# Designing a minibinder against a Nocardia acetyltransferase

The target is an acetyltransferase from an unclassified Nocardia, possibly a single domain of it.

Target sequence: MVELRYLTECPEAVQSKVRTWAGTEEFAKQVAPDFVLGYEPGVETGVHLGNEVRPGKSRRQHNWVIFADDQPVGVVFASIQDQPDPDSAETEDPTDYPCLGTATYIDLSHRGRKYASASKQAISEHEVARGVRSFRCMIRANNPDSLSAIEKAGYECFWTEHVPGEADRLHFRRRIEGRSDQST

Starting binder: SIIEKIKKEAEKIVEENKDSRHKAGLKLIELAKKYGNKYAIEPIEIDGEVNVFVFPASELGDPF

Here is the predicted structure of the unmutated complex.
């Protein structure tokens, strides 16, 4: 019940509304530090360092406005990583790649209507998800609303990151069934 | 306050490195480590102007 339109292709009034959201601390708390409003669809960016690309650490970015009933209600950012990070200390399963991670901001006046979950469903059906082997997100253990939503969306926790002084970071994935065994 | 101190330091880093988001980002990572990674330092760019937000790292939202 939501429609995704690329942020840079939206009318100026909609882009201006997103800029208003982006000027708030609430938005900064939800969005990764590499956020750039002007990203063109599919632009390759670095991890952790804004829009600079480094070998083995690049991601392809997709910035959408979420529309419900023809009204902009939020934004969703998808980051597609084609290969495991070669410098990661984590154990990586290469059959999960390409993987698609998301970050979502829903305007306060539109929360509680399942728009974040609906946007994840829309992304999974979008052409940018073609060839993606898994969808990923991270949710902190002290956030029961997000935990409930992600489990209803068919994600499973596959790794728990323990950070001293903070709630545990629960890493969720949803694998695309039946693909890994057929082509290799 | 400690948050205002960190914010002033972060704003200085951003201002001194306007020509490279990469260099600014590296220095902001070093700044976060200086304070034990207890504080999130989030630069958000709107229309060429960077606004820096600093808050306890425990207040970071989920990127889902």
């Amino acid at each position: 019940m939501v429609e995704l339109r690329y942020l840079t292709e939206c009318p100026e009034a909609v882009q201006s509304k997103v800029r208003t959201w982006a000027g708030t601390e609430e938005f900064a708390k939800q969005v990764a530090p590499d956020f750039v409003l002007g990203y063109e669809p599919g632009v390759e960016t670095g991890v952790h360092l804004g829009n600079e690309v480094r070998p083995g650490k690049s991601r392809r970015q997709h910035n959408w406005v979420i529309f419900a009933d023809d009204q902009p209600v939020g934004v969703v950012f998808a980051s597609i990583q084609d290969q495991p990070d070669p410098d990661s200390a984590e154990t990586e399963d290469p059959t999960d790649y390409p993987c698609l991670g998301t970050a979502t901001y829903i305007d306060l006046s539109h929360r509680g209507r399942k728009y974040a979950s609906a946007s994840k469903q829309a992304i999974s059906e979008h052409e940018v998800a073609r060839g993606v082997r898994s969808f990923r997100c991270m949710i902190r253990a002290n956030n029961p609303d997000s935990l409930s939503a992600i489990e209803k969306a068919g994600y499973e926790c596959f790794w728990t990151e323990h950070v001293p002084g903070e709630a545990d970071r629960l890493h969720f994935r949803r694998r695309i069934e039946g693909r890994s065994d057929q082509s290799t | 306050s400690i948050i205002e101190k960190i914010k002033k330091e972060a704003e200085k880093i951003v201002e001194e490195n306007k020509d490279s988001r990469h260099k600014a980002g590296l220095k902001l990572i070093e700044l976060a480590k200086k304070y034990g990674n207890k504080y999130a330092i989030e630069p958000i760019e709107i229309d060429g102007e960077v606004n820096v937000f600093v808050f306890p790292a425990s207040e970071l939202g989920d990127p889902f």

Every structure and every verdict on binding here comes from computation, not measurement.

## Around the target's Glu25 and Lys29

Round 1. What does F55E, in the binder's second strand, do to binding?

Prediction: Binding is weaker, and the starting design remains the incumbent, the best so far. Binder Phe55 rests against the target's Glu25, Ala28 and Lys29, whereas the variant cannot be placed reliably. An acid beside target Glu25 is probably repelled.

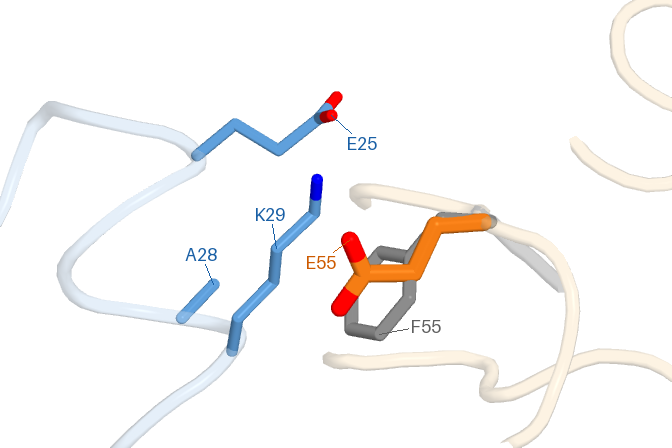
F55E laid onto the earlier pose, with the old side chain gray, the new one orange, and target Glu25, Ala28 and Lys29 blue. Only one of the repeated predictions is pictured each time, with dashes for its possible hydrogen bonds; only those that persist from model to model count as bonds in the text.

Round 2. How does E59D, a shorter acid in the binder's tail loop, fare?

Prediction: Affinity is essentially unchanged, so the incumbent stays. Aspartate keeps the salt bridge to target Lys29 and avoids the like charge of target Glu25. Either acid seems to serve.

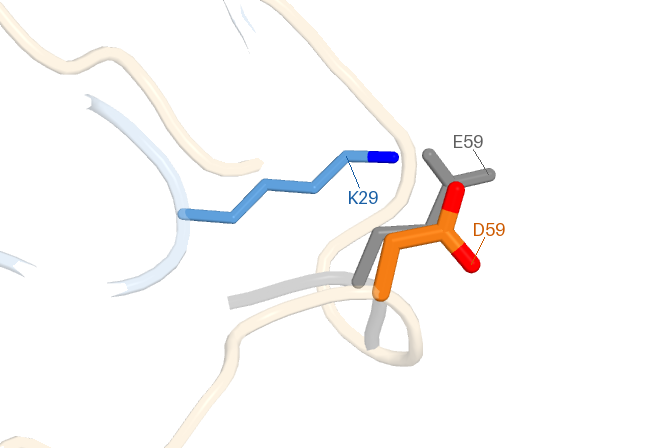
E59D beside target Lys29.

## The binder's second helix and first strand

Round 3. What follows from H22Q in the second helix?

Prediction: Binding holds level, and the change is not kept. Histidine lies against target Glu52, while glutamine only grazes target Leu49 and Asn51, suggesting that the original contact contributes little.

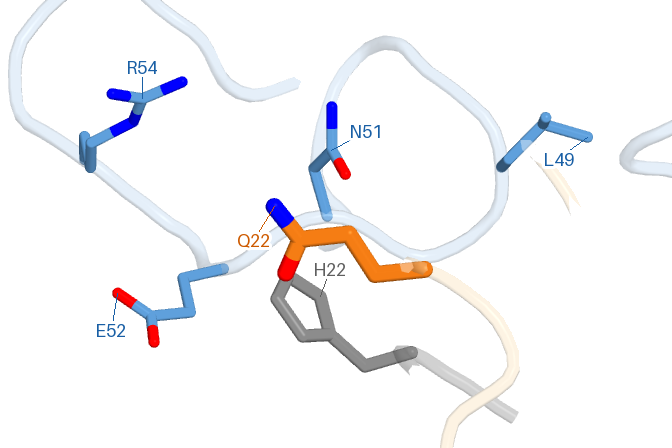
H22Q with target Leu49, Asn51, Glu52 and Arg54.

Round 4. Does I44V, in the first strand, alter binding?

Prediction: Affinity is about the same, and binder Ile44 stays. The smaller valine trades packing against target Ala28 for glancing contact with it and Ala22, while binder Asp47 settles against target Arg19. The missing methyl group appears dispensable.

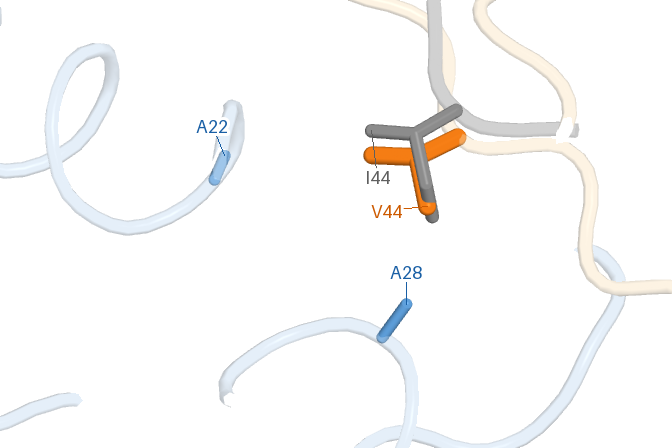
I44V near target Ala22 and Ala28.

## The tail loop and the strands

Round 5. What happens with E42K+F64Y, in the first strand and at the tail's tip?

Prediction: The pair is predicted to boost binding and becomes the incumbent. Binder Lys42 retains the contact with target Pro33 and adds hydrogen bonds to the target backbone at Ala28 and Val31. Binder Tyr64 keeps phenylalanine's target neighbours (Lys120, Cys137, Ile139, Ser146), adds Ala116 and Ile150, and bonds through its backbone to target Thr104. This round cannot divide the credit.

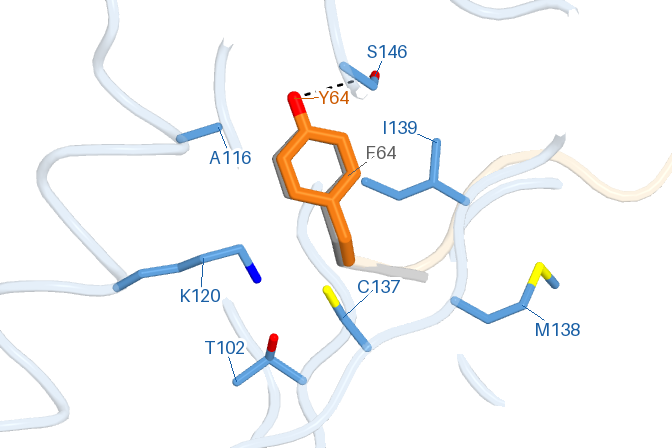
F64Y among target Thr102, Ala116, Lys120, Cys137, Met138, Ile139 and Ser146.

Round 6. How does E59M, an uncharged side chain in the tail, compare?

Prediction: Affinity is much lower, and the change is dropped. Methionine still leans on target Lys29 but cannot form the salt bridge, and binder Ile44 loses touch with target Phe35. Since aspartate is tolerated, the negative charge is probably what matters.

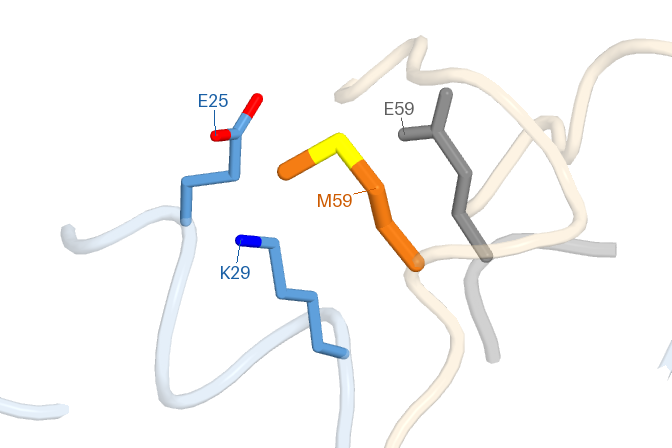
E59M with target Glu25 and Lys29.

Round 7. What is the effect of F55D+Y64L?

Prediction: The pair brings a large predicted loss and is discarded. Neither new residue can be placed with confidence. Aspartate may be repelled by target Glu25, as suspected for F55E, and leucine may fit poorly where tyrosine sits among target Ala116, Lys120 and Ile150. Their shares cannot be separated.

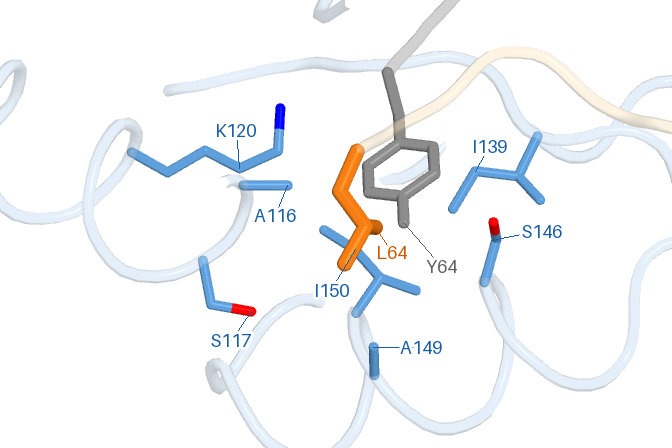
Y64L among target Ala116, Ser117, Lys120, Ile139, Ser146, Ala149 and Ile150.

Round 8. Where does D62Q, in the tail, leave the design?

Prediction: Binding is much the same, and the incumbent stands. Binder Asp62 touches target Ile139 and hydrogen-bonds with target Gln30, Arg140 and Asn143; glutamine merely brushes Gln30 and Asn143. New contacts from binder Leu60 to target Lys29 and Glu166 may compensate.

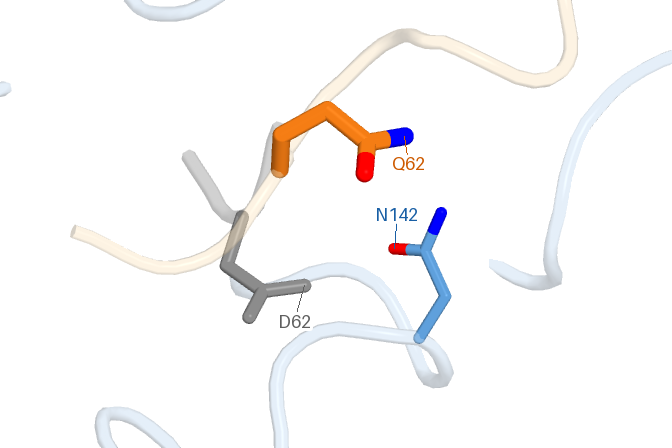
D62Q near target Asn142, with the old binder laid onto the new pose.

Round 9. What does P63Y, at the next tail position, do?

Prediction: Binding is stronger, and the change is carried forward. Proline's backbone bonds to target Ala103 and Thr104. Tyrosine pairs its backbone with target Met138 instead and lies against target Gln30, Val31 and Ala32. Its larger ring and its backbone NH, which proline lacks, plausibly allow this arrangement.

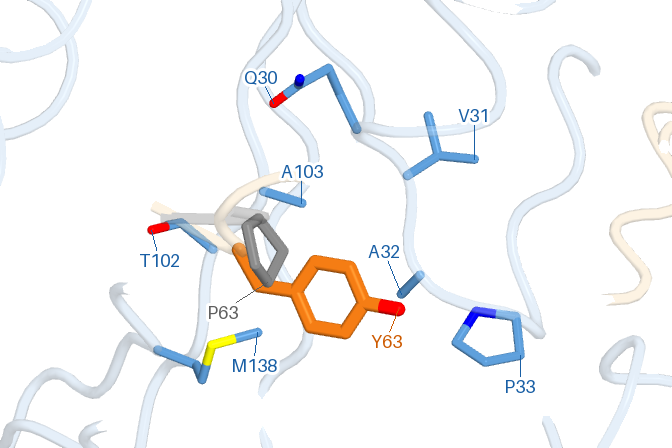
P63Y with target Gln30, Val31, Ala32, Pro33, Thr102, Ala103 and Met138.

Round 10. How does the tail respond to L60M?

Prediction: There is no clear gain or loss, so leucine stays. Methionine preserves the backbone hydrogen bond to target Arg140 but no longer nestles against it. That packing may be minor, or offset by new bonds from binder His22 and Glu45 to target Arg54 and Leu37, respectively.

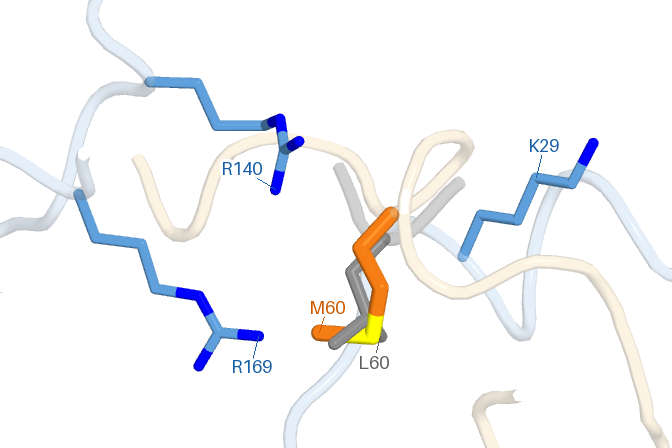
L60M with target Lys29, Arg140 and Arg169.

## The target's loops at Pro33 and Glu166

Round 11. What comes of P43A in the first strand?

Prediction: Affinity is higher, making this the incumbent. Proline only skims target Leu49, whereas alanine forms a backbone hydrogen bond with target Pro33. Next door, binder Ile44 gains contact with target Phe27, Val31 and Phe35. Restoring the backbone NH probably lets the strand's edge pair with the target loop.

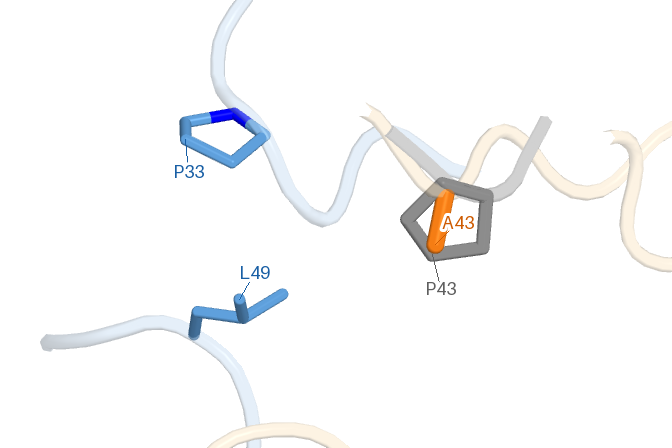
P43A with target Pro33 and Leu49.

Round 12. How does A32R, in the second helix, compare?

Prediction: It comes out ahead in the prediction and is kept. Alanine has no lasting target contact, and arginine sits near the like charge of target Arg169, while binder Ile44 loses target Phe27. These contacts do not explain the gain.

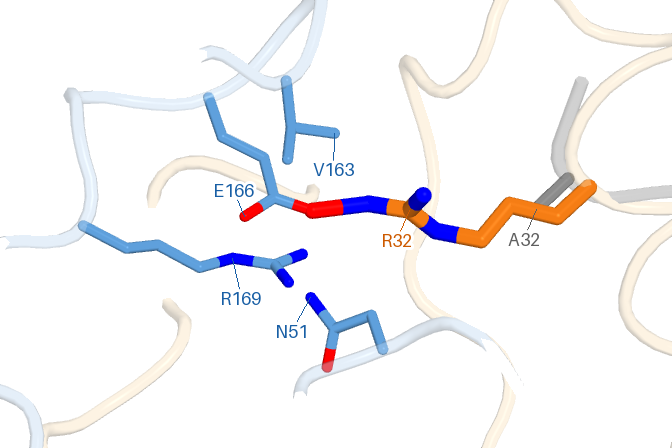
A32R with target Asn51, Val163, Glu166 and Arg169.

## The target's surface from Arg19 to Lys29

Round 13. What does I46D+E59Y, in the first strand and tail, do?

Prediction: Binding is far weaker, and neither change is kept. Binder Asp46 gives up isoleucine's contact with target Ala22 and forms a salt bridge to target Arg19, but binder Asp47 loses its own bridge there. Binder Tyr59 touches target Lys29 without pairing charges. E59M suggests this last loss could suffice, though I46D is never tested alone.

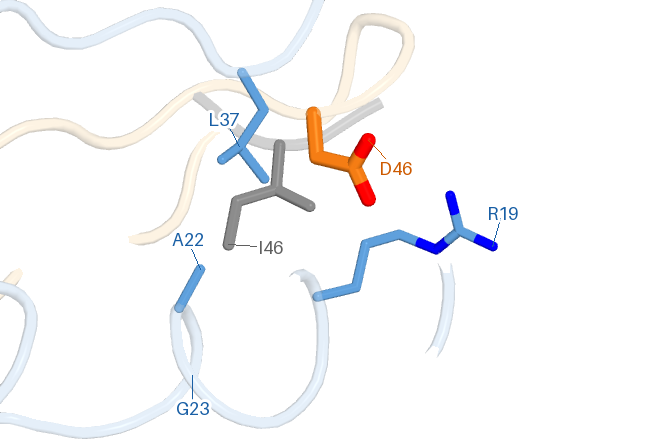
I46D with target Arg19, Ala22, Gly23 and Leu37.

Round 14. What happens with F55V in the second strand?

Prediction: Affinity hardly moves, and the incumbent keeps phenylalanine. Valine still meets target Glu25 and Lys29, though not Ala28. Set beside the acidic variants, this suggests that a nonpolar side chain is enough and the ring is optional.

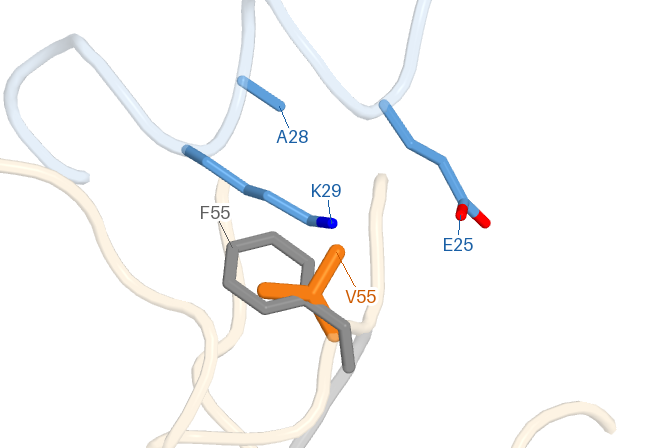
F55V with target Glu25, Ala28 and Lys29.

## Polar contacts of the tail, strand and helix

Round 15. How does D62T, in the tail, fare?

Prediction: It is predicted to diminish binding and is set aside. Threonine touches target Met138 and hydrogen-bonds to Arg140, but lacks aspartate's bonds to target Asn143 and Ser146. Binder Ala43 and Glu45 also lose backbone pairing with target Pro33 and Phe35. Because glutamine is tolerated in an earlier incumbent, threonine's branched shape or the disturbed strand is a likelier cause than the missing acid.

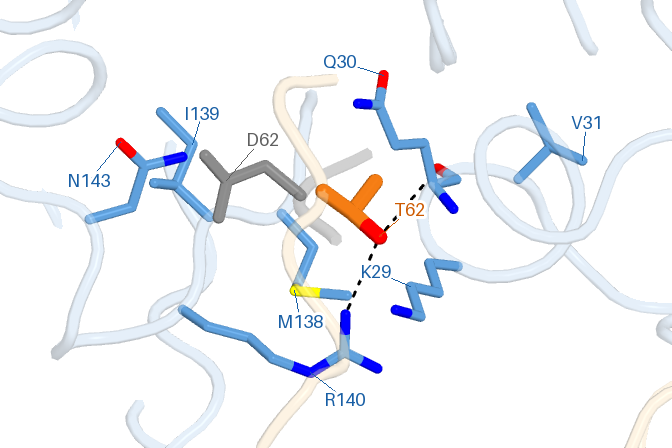
D62T with target Lys29, Gln30, Val31, Met138, Ile139, Arg140 and Asn143.

Round 16. What follows from K42S in the first strand?

Prediction: Affinity is lower, so lysine stays. Lysine donates hydrogen bonds to the target backbone at Ala28 and Val31, while serine scarcely reaches target Ala28 and Pro33. Length, perhaps along with positive charge, appears to matter here.

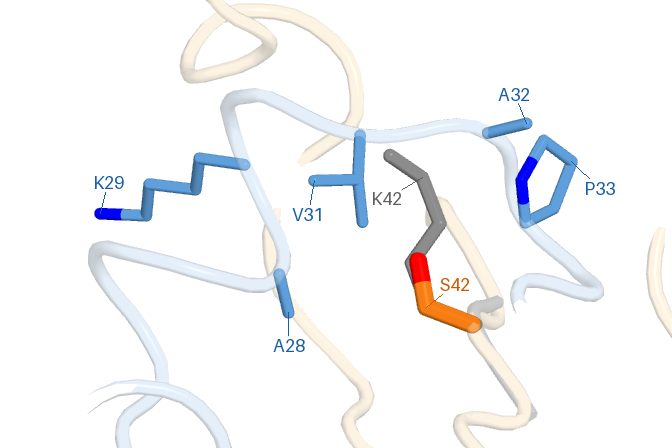
K42S with target Ala28, Lys29, Val31, Ala32 and Pro33.

Round 17. What is the effect of R21A in the second helix?

Prediction: The variant comes out behind in the prediction, leaving the incumbent in place. Arginine hydrogen-bonds to the backbone of target Asp34; alanine has only faint contact with target Gly50. The change probably removes a tether to the loop that the binder's first strand pairs with.

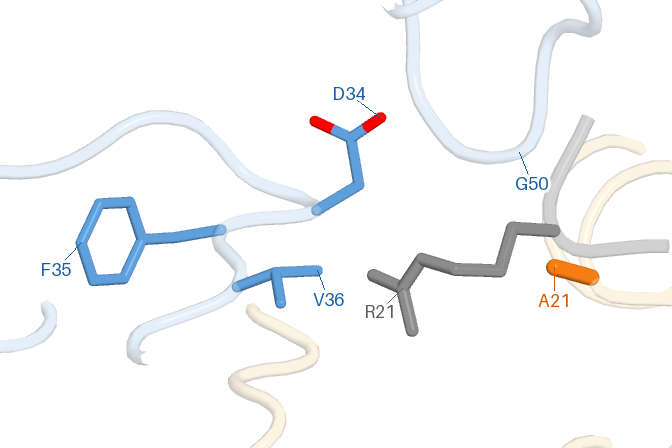
R21A with target Asp34, Phe35, Val36 and Gly50.

## The binder's second strand

Round 18. What does F53S do?

Prediction: The result is a predicted loss, and phenylalanine is retained. Its ring covers target Gly23, Thr24, Glu25 and Ala28, whereas serine makes only marginal contact with Ala28. A broad side chain likely suits the shallow helix surface around a glycine.

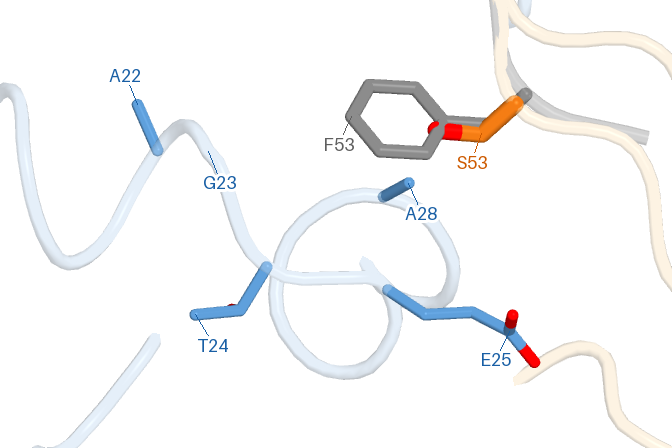
F53S with target Ala22, Gly23, Thr24, Glu25 and Ala28.

## The whole interface

The best design is the incumbent from round 12, carrying A32R+E42K+P43A+P63Y+F64Y. Its predicted binding is far stronger than the starting design's, and its interface is modelled with confidence.

Final binder: SIIEKIKKEAEKIVEENKDSRHKAGLKLIELRKKYGNKYAIKAIEIDGEVNVFVFPASELGDYY

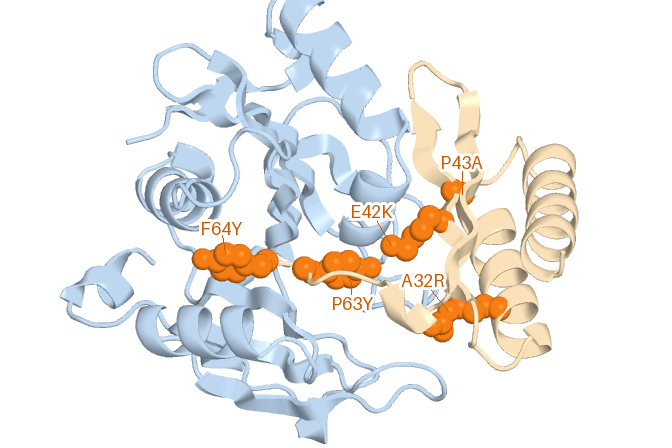
The final complex, with the target pale blue, the binder pale orange, and side chains that differ from the start as orange spheres.

The predictions favor a binder whose first strand pairs with the target loop from Pro33 to Leu37, through the backbones of binder Ala43 and Glu45. They also favor long hydrogen-bond donors that reach the target backbone, as binder Arg21 and Lys42 do. Binder Arg32 is preferred for reasons the contacts leave unclear.

Along the target surface from Arg19 to Lys29, the preferred binder has a broad ring at position 53, a nonpolar residue at 55 and either acid at 59. Isoleucine and valine both serve at 44. In the tail, the predictions favor Tyr63 against target Gln30, Val31 and Met138, and Tyr64 among target Ala116, Lys120, Cys137 and Ile150, although position 64 is never changed alone.

For predicted affinity, the things to avoid in the binder are proline at 43, an acid at 55, an uncharged residue at 59, threonine at 62, and small side chains at 21, 42 or 53.